Interviewer: What is the target, and where is the site?

Designer: It is a DUF86 domain-containing protein from Clostridia. The site is a mostly helical surface that mixes hydrophobic and charged side chains, and the binder is a nanobody. Every structure and binding effect here is computed rather than measured.

Interviewer: The target sequence is: MDDTFQVIQEKLVRMLEHINELKQLSSCTYEEYVHDIKLKYAIERLLQLIVDLALDINNMILAYLKRPPASDYFNSFIDLSEIGILDVDFAVKIAPASGLRNRLVHQYEKIDDKIVYNSVKMTIEDFSKYVDIISRYIGV

The starting nanobody is: QLQLVESGGGLVQAGGSMRLSCAASGSVTDFASGWHRQAPGKQRELVAAIGENFTYYDDSVKGRFTISRDNTKNTVYLQMNSLKVEDTAVYYCARYSWLGPNSEYWGQGTQVTVSS

Predicted starting complex, target first:
Amino acid sequence: MDDTFQVIQEKLVRMLEHINELKQLSSCTYEEYVHDIKLKYAIERLLQLIVDLALDINNMILAYLKRPPASDYFNSFIDLSEIGILDVDFAVKIAPASGLRNRLVHQYEKIDDKIVYNSVKMTIEDFSKYVDIISRYIGV
Amino acid sequence: QLQLVESGGGLVQAGGSMRLSCAASGSVTDFASGWHRQAPGKQRELVAAIGENFTYYDDSVKGRFTISRDNTKNTVYLQMNSLKVEDTAVYYCARYSWLGPNSEYWGQGTQVTVSS
């Protein structure tokens, strides 16, 4: 396996581990989420880690194919669709996750707790599909 | 809850032009928008999409259709020129946002019929 693909595979394993951790936490109610600061920070951190791993992988694939780095996090998903790795329908659906990630890392921006809580299910579903697609691309 | 309302569809002769509009009733940030179409007996297909710093067009419409948006009006447009009979379909606008209660929002659709 190419050294780049070996690193990508390791990042996919870490992403799947974080998705599984998020699944374990996803049984909480919205009221439990807003009133348990440890749970809130754990969910927010897992969401950030999952998206950051995908952004790293996107740019590693672009570099592997000798393509320019993406202009921003949103377009890293679109660039993968332009080269045929992601279906364009899926890419336009998942790319806005970069906006959630940006809001989670910027301490000066408040994000609605309901938006974060509701993003858990779509993160699990869409990034599990992302793992499947990229795994097939690199041959694992 | 975000609602999307399409307008501008109808009957047009081949070679003609038509502009579709998709107005959103609520605000969403960090989003992509798209126009899909579904012809009778076919699967729904993405025709055009727009977001920050990108546009996408299906090969069948490239050069004839233009997607645009006006964020001050919260509206996305599809300008359709040089229309062909095979463009006949129900056109749906979609909005994809990770910062709303759902990741996908869809309009009810507007019929576009291109007569020969």
């Amino acid at each position: 396996m190419d050294d780049t693909f070996q690193v990508i595979q390791e990042k996919l394993v870490r992403m799947l581990e974080h998705i599984n951790e998020l699944k374990q936490l996803s049984s909480c109610t919205y009221e439990e989420y807003v009133h348990d600061i440890k749970l809130k920070y754990a969910i927010e951190r897992l969401l950030q880690l999952i998206v950051d791993l995908a952004l790293d992988i996107n740019n590693m694939i672009l570099a592997y194919l000798k393509r320019p780095p993406a202009s921003d996090y949103f377009n890293s998903f679109i660039d993968l669709s332009e080269i045929g790795i992601l279906d364009v329908d899926f890419a336009v659906k998942i790319a806005p996750a970069s906006g959630l990630r940006n809001r989670l890392v910027h301490q000066y921006e408040k994000i609605d707790d309901k938006i974060v809580y509701n993003s858990v299910k779509m993160t699990i579903e869409d990034f599990s599909k992302y793992v499947d697609i990229i795994s097939r691309y690199i041959g694992v | 809850q975000l609602q999307l309302v399409e307008s501008g569809g109808g009957l047009v002769q081949a070679g003609g032009s038509m502009r579709l509009s998709c107005a959103a009733s609520g605000s969403v940030t960090d989003f992509a928008s798209g126009w899909h179409r579904q012809a009778p007996g076919k699967q729904r297909e993405l025709v055009a999409a727009i977001g920050e710093n990108f546009t996408y067009y299906d090969d069948s419409v490239k050069g004839r259709f233009t997607i645009s948006r006006d964020n001050t009006k919260n509206t996305v447009y599809l300008q359709m020129n040089s229309l062909k009979v095979e463009d006949t379909a129900v056109y749906y606008c979609a909005r994809y946002s990770w910062l709303g209660p759902n990741s996908e929002y869809w309009g009810q659709g507007t019929q576009v019929t291109v007569s020969s």

Numbering runs sequentially along each chain, without an antibody scheme. What happens with Y96L/W98Q/L99E/P101T in the binder's CDR3?

Designer: Predicted affinity decreases sharply, and no reliable pose emerges. Originally, binder Tyr96 rests on target Val92 and Lys93, while Trp98 covers a patch including target Pro96, Ala97, Leu100 and Met122. Leu99 meets target Arg103, and Pro101 grazes target Asn118. Removing both aromatic rings probably costs packing, but this variant cannot separate the four changes.

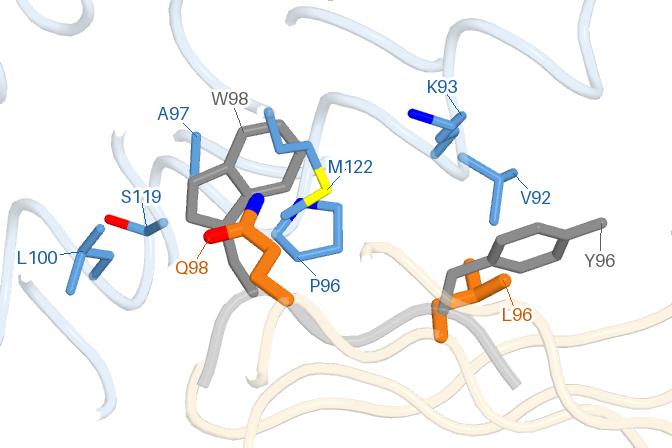
W98Q and Y96L near target Val92, Lys93, Pro96 and Met122, with old side chains gray, new ones orange and target residues blue. These views use one predicted model apiece and draw its polar contacts as dashes; only those that persist from model to model count as bonds in the text.

Interviewer: What about F54W in CDR2?

Designer: It comes out far behind the start in the prediction. Binder Phe54 nestles against target Phe74, Ile78 and Val92. With tryptophan there is no dependable pose, which suggests that this hydrophobic patch cannot accommodate the larger ring.

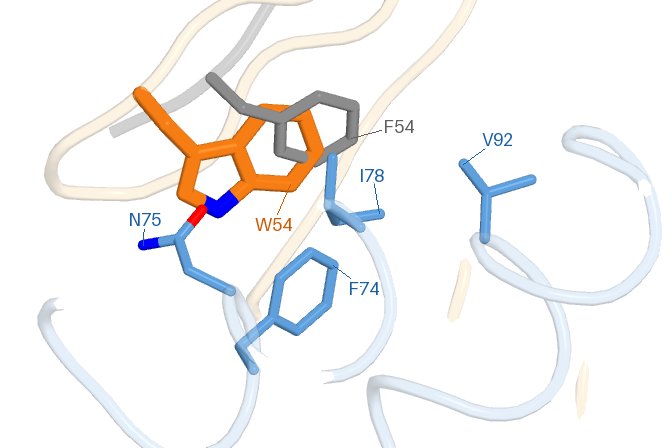
F54W beside target Phe74, Asn75, Ile78 and Val92.

Interviewer: And S97F in CDR3?

Designer: Predicted affinity decreases steeply. Binder Ser97 only brushes target Pro96, and the phenylalanine variant cannot be placed with confidence. There may be too little room for a ring.

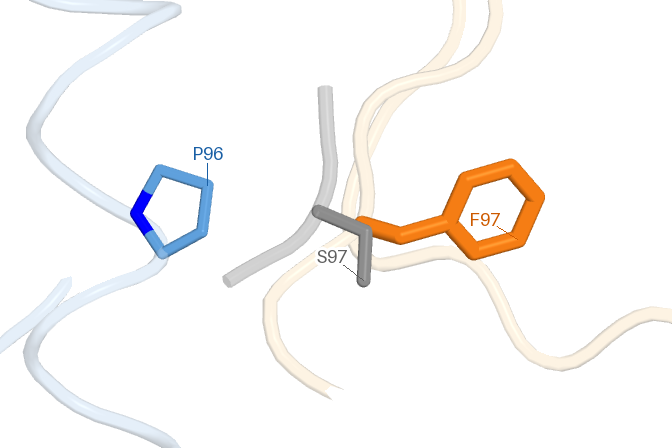
S97F beside target Pro96.

Interviewer: How does W98Y fare?

Designer: Predicted affinity increases greatly, making this the current lead. Binder Tyr98 keeps the packing against target Pro96, Ala97, Leu100 and Met122, and adds hydrogen bonds to Asp126 and the Met122 backbone. Packing on target Thr123 and Phe127 drops away, as does the salt bridge from binder Glu104 to target Lys93. A ring tipped with a hydroxyl seems to suit this greasy patch with its polar edge.

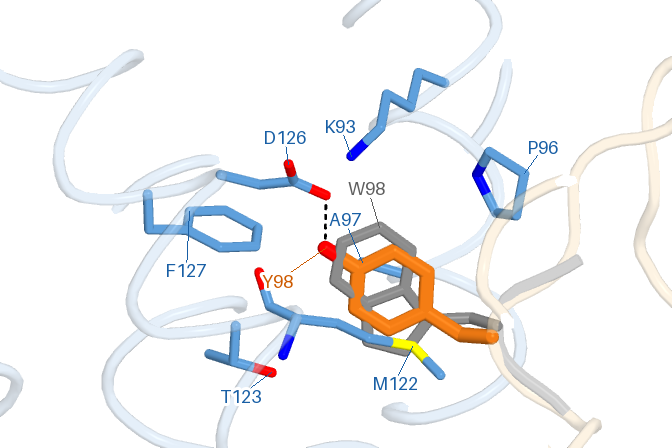
W98Y among target Pro96, Ala97, Met122, Asp126 and Phe127.

Interviewer: With Tyr98 in place, what does Y96L do alone?

Designer: It falls far behind in the prediction. Leucine still touches target Val92 and Lys93, but binder Phe54 loses target Val92, and binder Asp30 loses target Gly99. The broader tyrosine may help seat the rest of the interface.

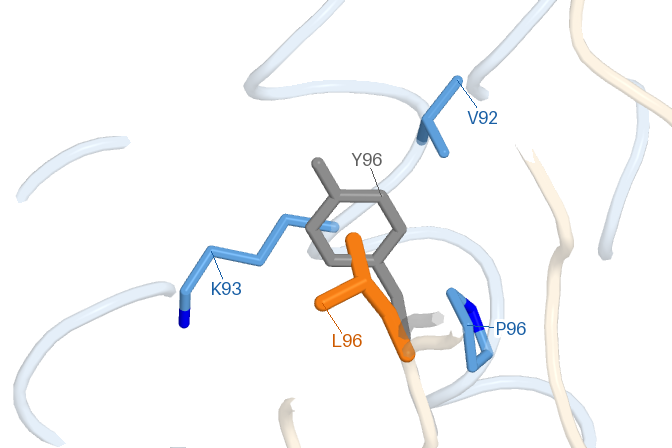
Y96L near target Val92, Lys93 and Pro96.

Interviewer: What about Y98R/L99F/G100F/N102F?

Designer: There is a large decrease in predicted affinity, with no trustworthy pose. The variant gives up the binder's Tyr98 ring and hydroxyl, along with Leu99, which lies against target Leu100 and Arg103. Gly100 and Asn102, which skim target Met122, both become bulky. Lost packing, added charge or crowding could each contribute.

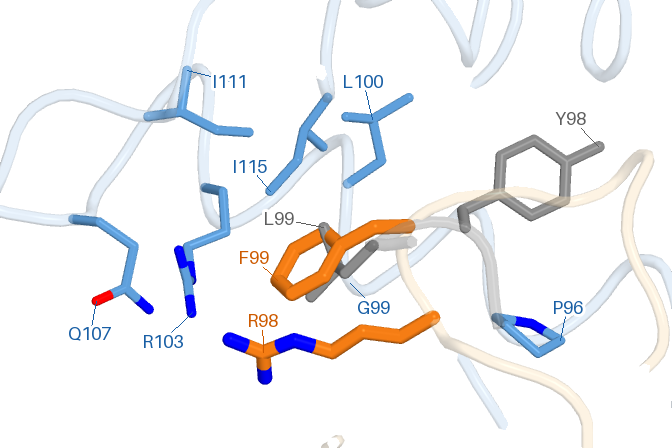
Y98R and L99F laid onto the earlier design's pose, near target Pro96, Leu100, Arg103 and Ile115.

Interviewer: How does F54H compare?

Designer: The prediction puts it far behind the current lead. Histidine contacts target Asn75 instead of Phe74, Ile78 and Val92. Binder Ala32 picks up target Phe74, but Tyr98 loses its hydrogen bond to the target backbone. This ring is probably too polar for the patch that phenylalanine covers.

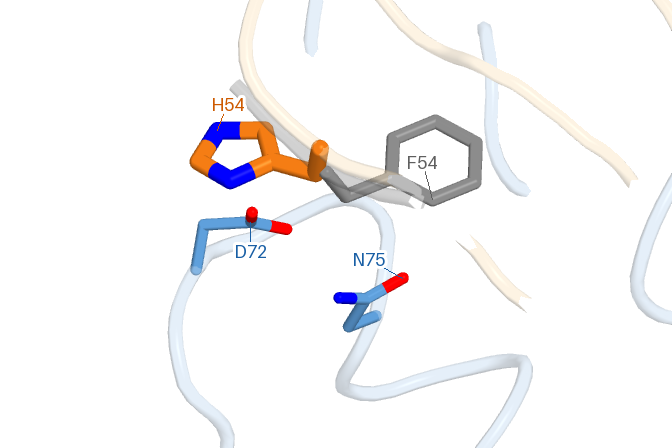
F54H near target Asp72 and Asn75, with the old binder laid onto the new pose.

Interviewer: And S33G in CDR1?

Designer: Predicted affinity is essentially unchanged. Neither residue makes a lasting contact with the target, and the current lead keeps serine.

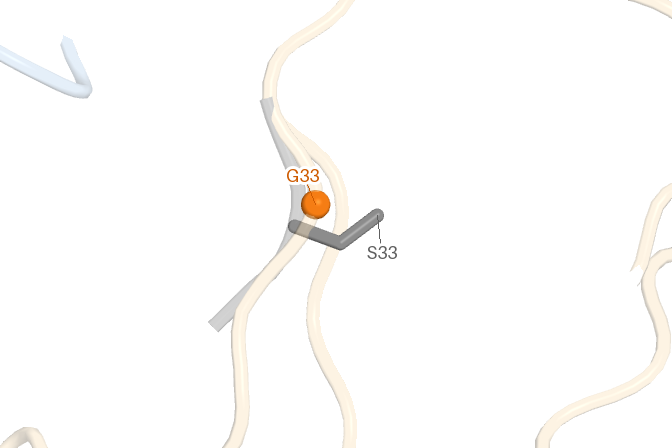
S33G, with no target residue close enough to draw.

Interviewer: What does S97T do?

Designer: It comes out ahead in the prediction and joins W98Y in the current lead. Like serine, threonine only grazes target Pro96 and Met122, so the contacts do not explain the gain. Its small, branched side chain might steady the loop without the bulk of phenylalanine.

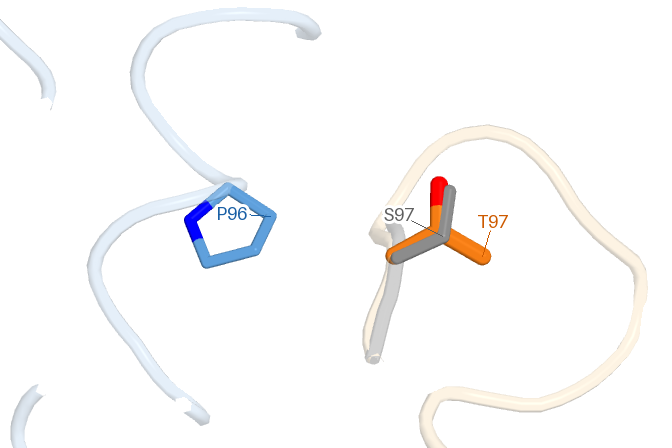
S97T beside target Pro96.

Interviewer: What about G51N in CDR2?

Designer: Predicted affinity decreases markedly. Glycine has no persistent target contact, whereas asparagine reaches target Phe74. Meanwhile, binder Phe54 loses target Val92, and framework Leu46 trades target Asp89 for Val92. The new contact may come at the expense of neighbouring packing.

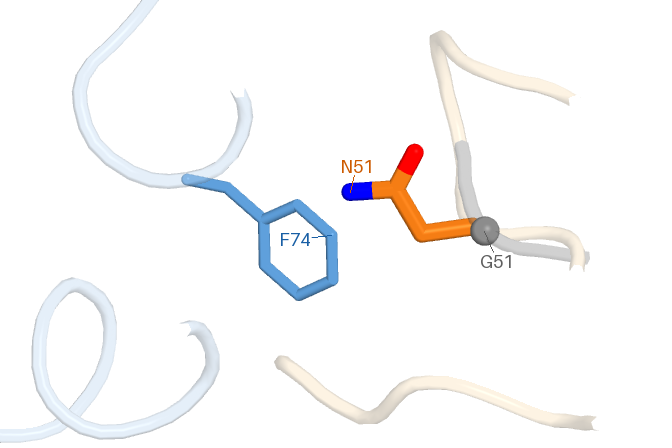
G51N beside target Phe74.

Interviewer: And A32V/G51N/N53V/P101D?

Designer: Predicted affinity increases, and all four changes pass into the current lead. Binder Val32, Asn51 and Val53 gather on target Phe74, which Ala32 only brushes. Position 53 exchanges its hydrogen bond to target Asp72 for packing there and a backbone hydrogen bond to target Asn75. Asp101, like the proline, stays peripheral, near target Asn118.

Binder Phe54 also keeps target Val92 this time. Enclosing Phe74 plausibly helps, and the effect of Asn51 seems to depend on its neighbours, but no single change can take the credit.

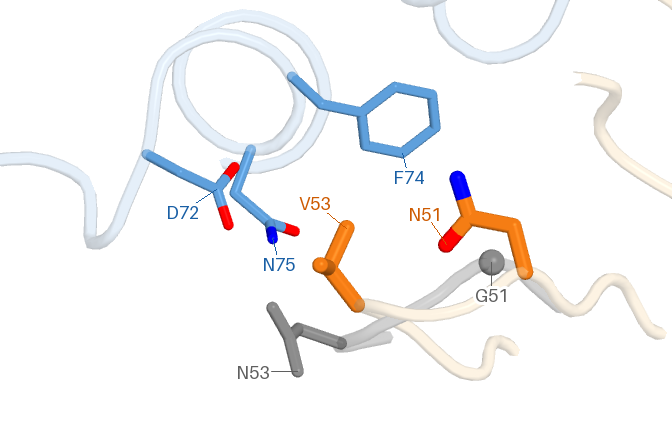
N53V and G51N near target Asp72, Phe74 and Asn75.

Interviewer: From there, what does N51I do?

Designer: It lands far behind in the prediction. Isoleucine keeps target Phe74 and adds Ile78, but binder Val53 and Phe54 both lose Phe74, and the backbone hydrogen bond to target Asn75 disappears. The branched side chain appears to displace its neighbours.

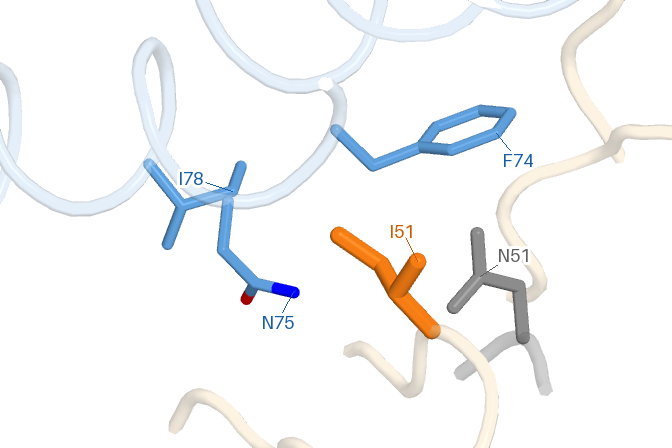
N51I near target Phe74, Asn75 and Ile78.

Interviewer: How about D30E/F54W/D101Y/E104F?

Designer: Predicted affinity decreases heavily, and the pose becomes uncertain. In the current lead, Asp30 forms a salt bridge with target Arg103 and Phe54 covers its hydrophobic patch, while Asp101 and Glu104 hardly reach the target. F54W is a likely contributor, given its result alone, though the others may matter too.

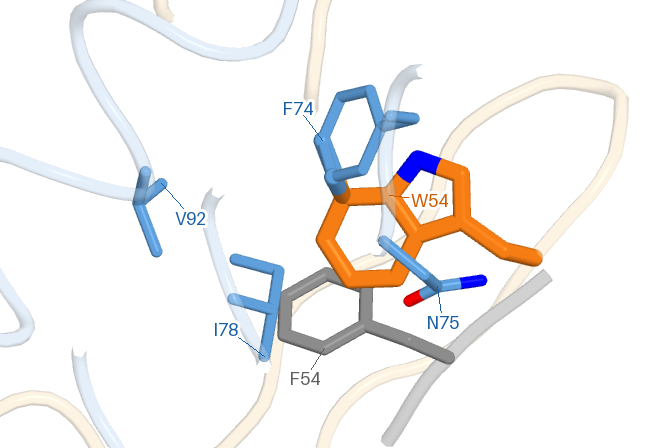
F54W among target Phe74, Asn75, Ile78 and Val92.

Interviewer: What happens with Y98K?

Designer: This variant is far behind in the prediction and has no convincing pose. Binder Tyr98 lies against target Pro96, Ala97, Leu100, Met122 and Thr123, and hydrogen bonds to Asp126. Lysine could in principle pair with that aspartate, but a flexible, charged chain apparently cannot replace the ring.

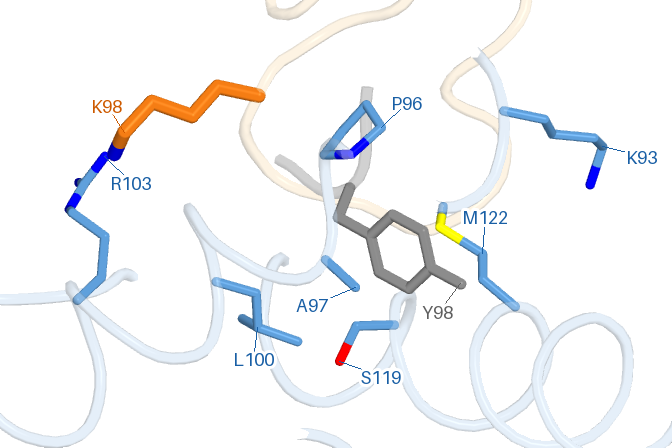
Y98K laid onto the earlier design's pose, near target Pro96, Ala97, Leu100 and Met122.

Interviewer: And V32M in CDR1?

Designer: Predicted affinity decreases greatly. Methionine keeps target Phe74 and reaches Val92, while binder Asp30 regains target Gly99 and Glu104 regains its salt bridge to target Lys93. Yet binder Val53 and Phe54 lose Phe74, and the hydrogen bond to target Asn75 goes. As with N51I, crowding around Phe74 seems to outweigh the added contacts.

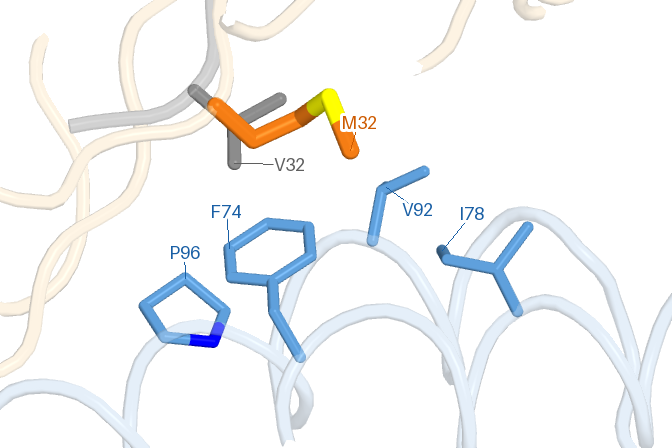
V32M near target Phe74, Ile78, Val92 and Pro96.

Interviewer: What about Y56M in CDR2?

Designer: It comes out behind in the prediction, though less severely. Both side chains rest on target Val88, so the contacts leave the loss unexplained. A rigid ring may cover that spot better than a flexible chain.

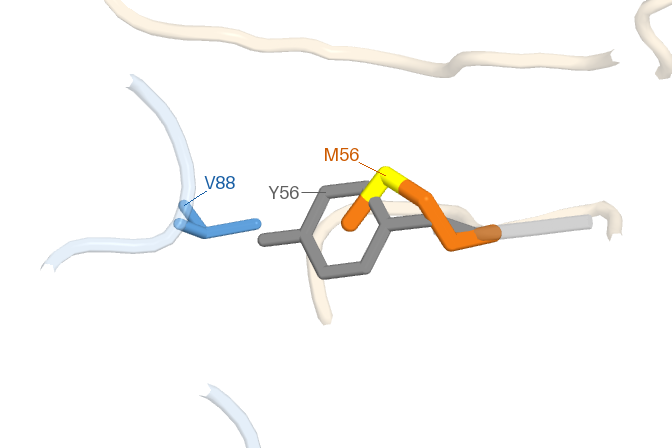
Y56M beside target Val88.

Interviewer: Which design is best overall?

Designer: The one carrying A32V/G51N/N53V/S97T/W98Y/P101D. It is far ahead of the start in the prediction, with a confidently modelled interface.

Its sequence is: QLQLVESGGGLVQAGGSMRLSCAASGSVTDFVSGWHRQAPGKQRELVAAINEVFTYYDDSVKGRFTISRDNTKNTVYLQMNSLKVEDTAVYYCARYTYLGDNSEYWGQGTQVTVSS

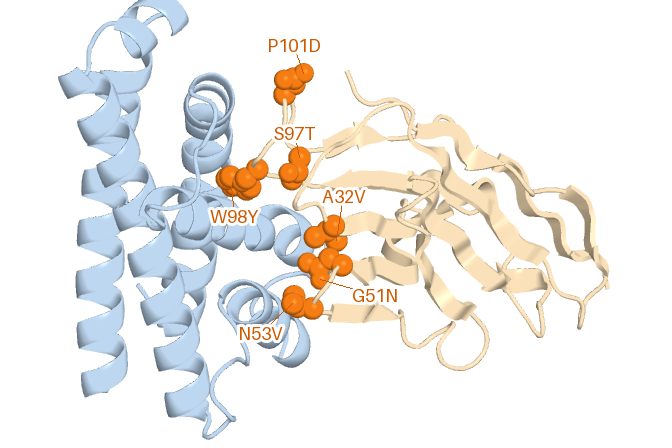
The whole final complex, with the target pale blue, the binder pale orange and side chains that differ from the start as orange spheres.

Interviewer: What does this target want from a binder?

Designer: The predictions favor two hydrophobic anchors. One is tyrosine at binder position 98, its ring against target Pro96, Ala97, Leu100 and Met122, with hydrogen bonds to Asp126 and the Met122 backbone. The other is phenylalanine at 54, against target Phe74, Ile78 and Val92. Binder Val32, Asn51 and Val53, favored as a group, complete the packing around Phe74.

In support, the predictions prefer binder tyrosines at 96 and 56, over target Val92 and Val88 respectively, and a small threonine at 97. Binder Asp30 retains its salt bridge to target Arg103, though no variant isolates its worth.

They disfavor a long, positively charged side chain at 98, a larger or more polar ring at 54, a bulky ring at 97, and Asn51 introduced alone. They also count against extra reach at 32 or 51 when it pushes neighbouring binder residues off target Phe74.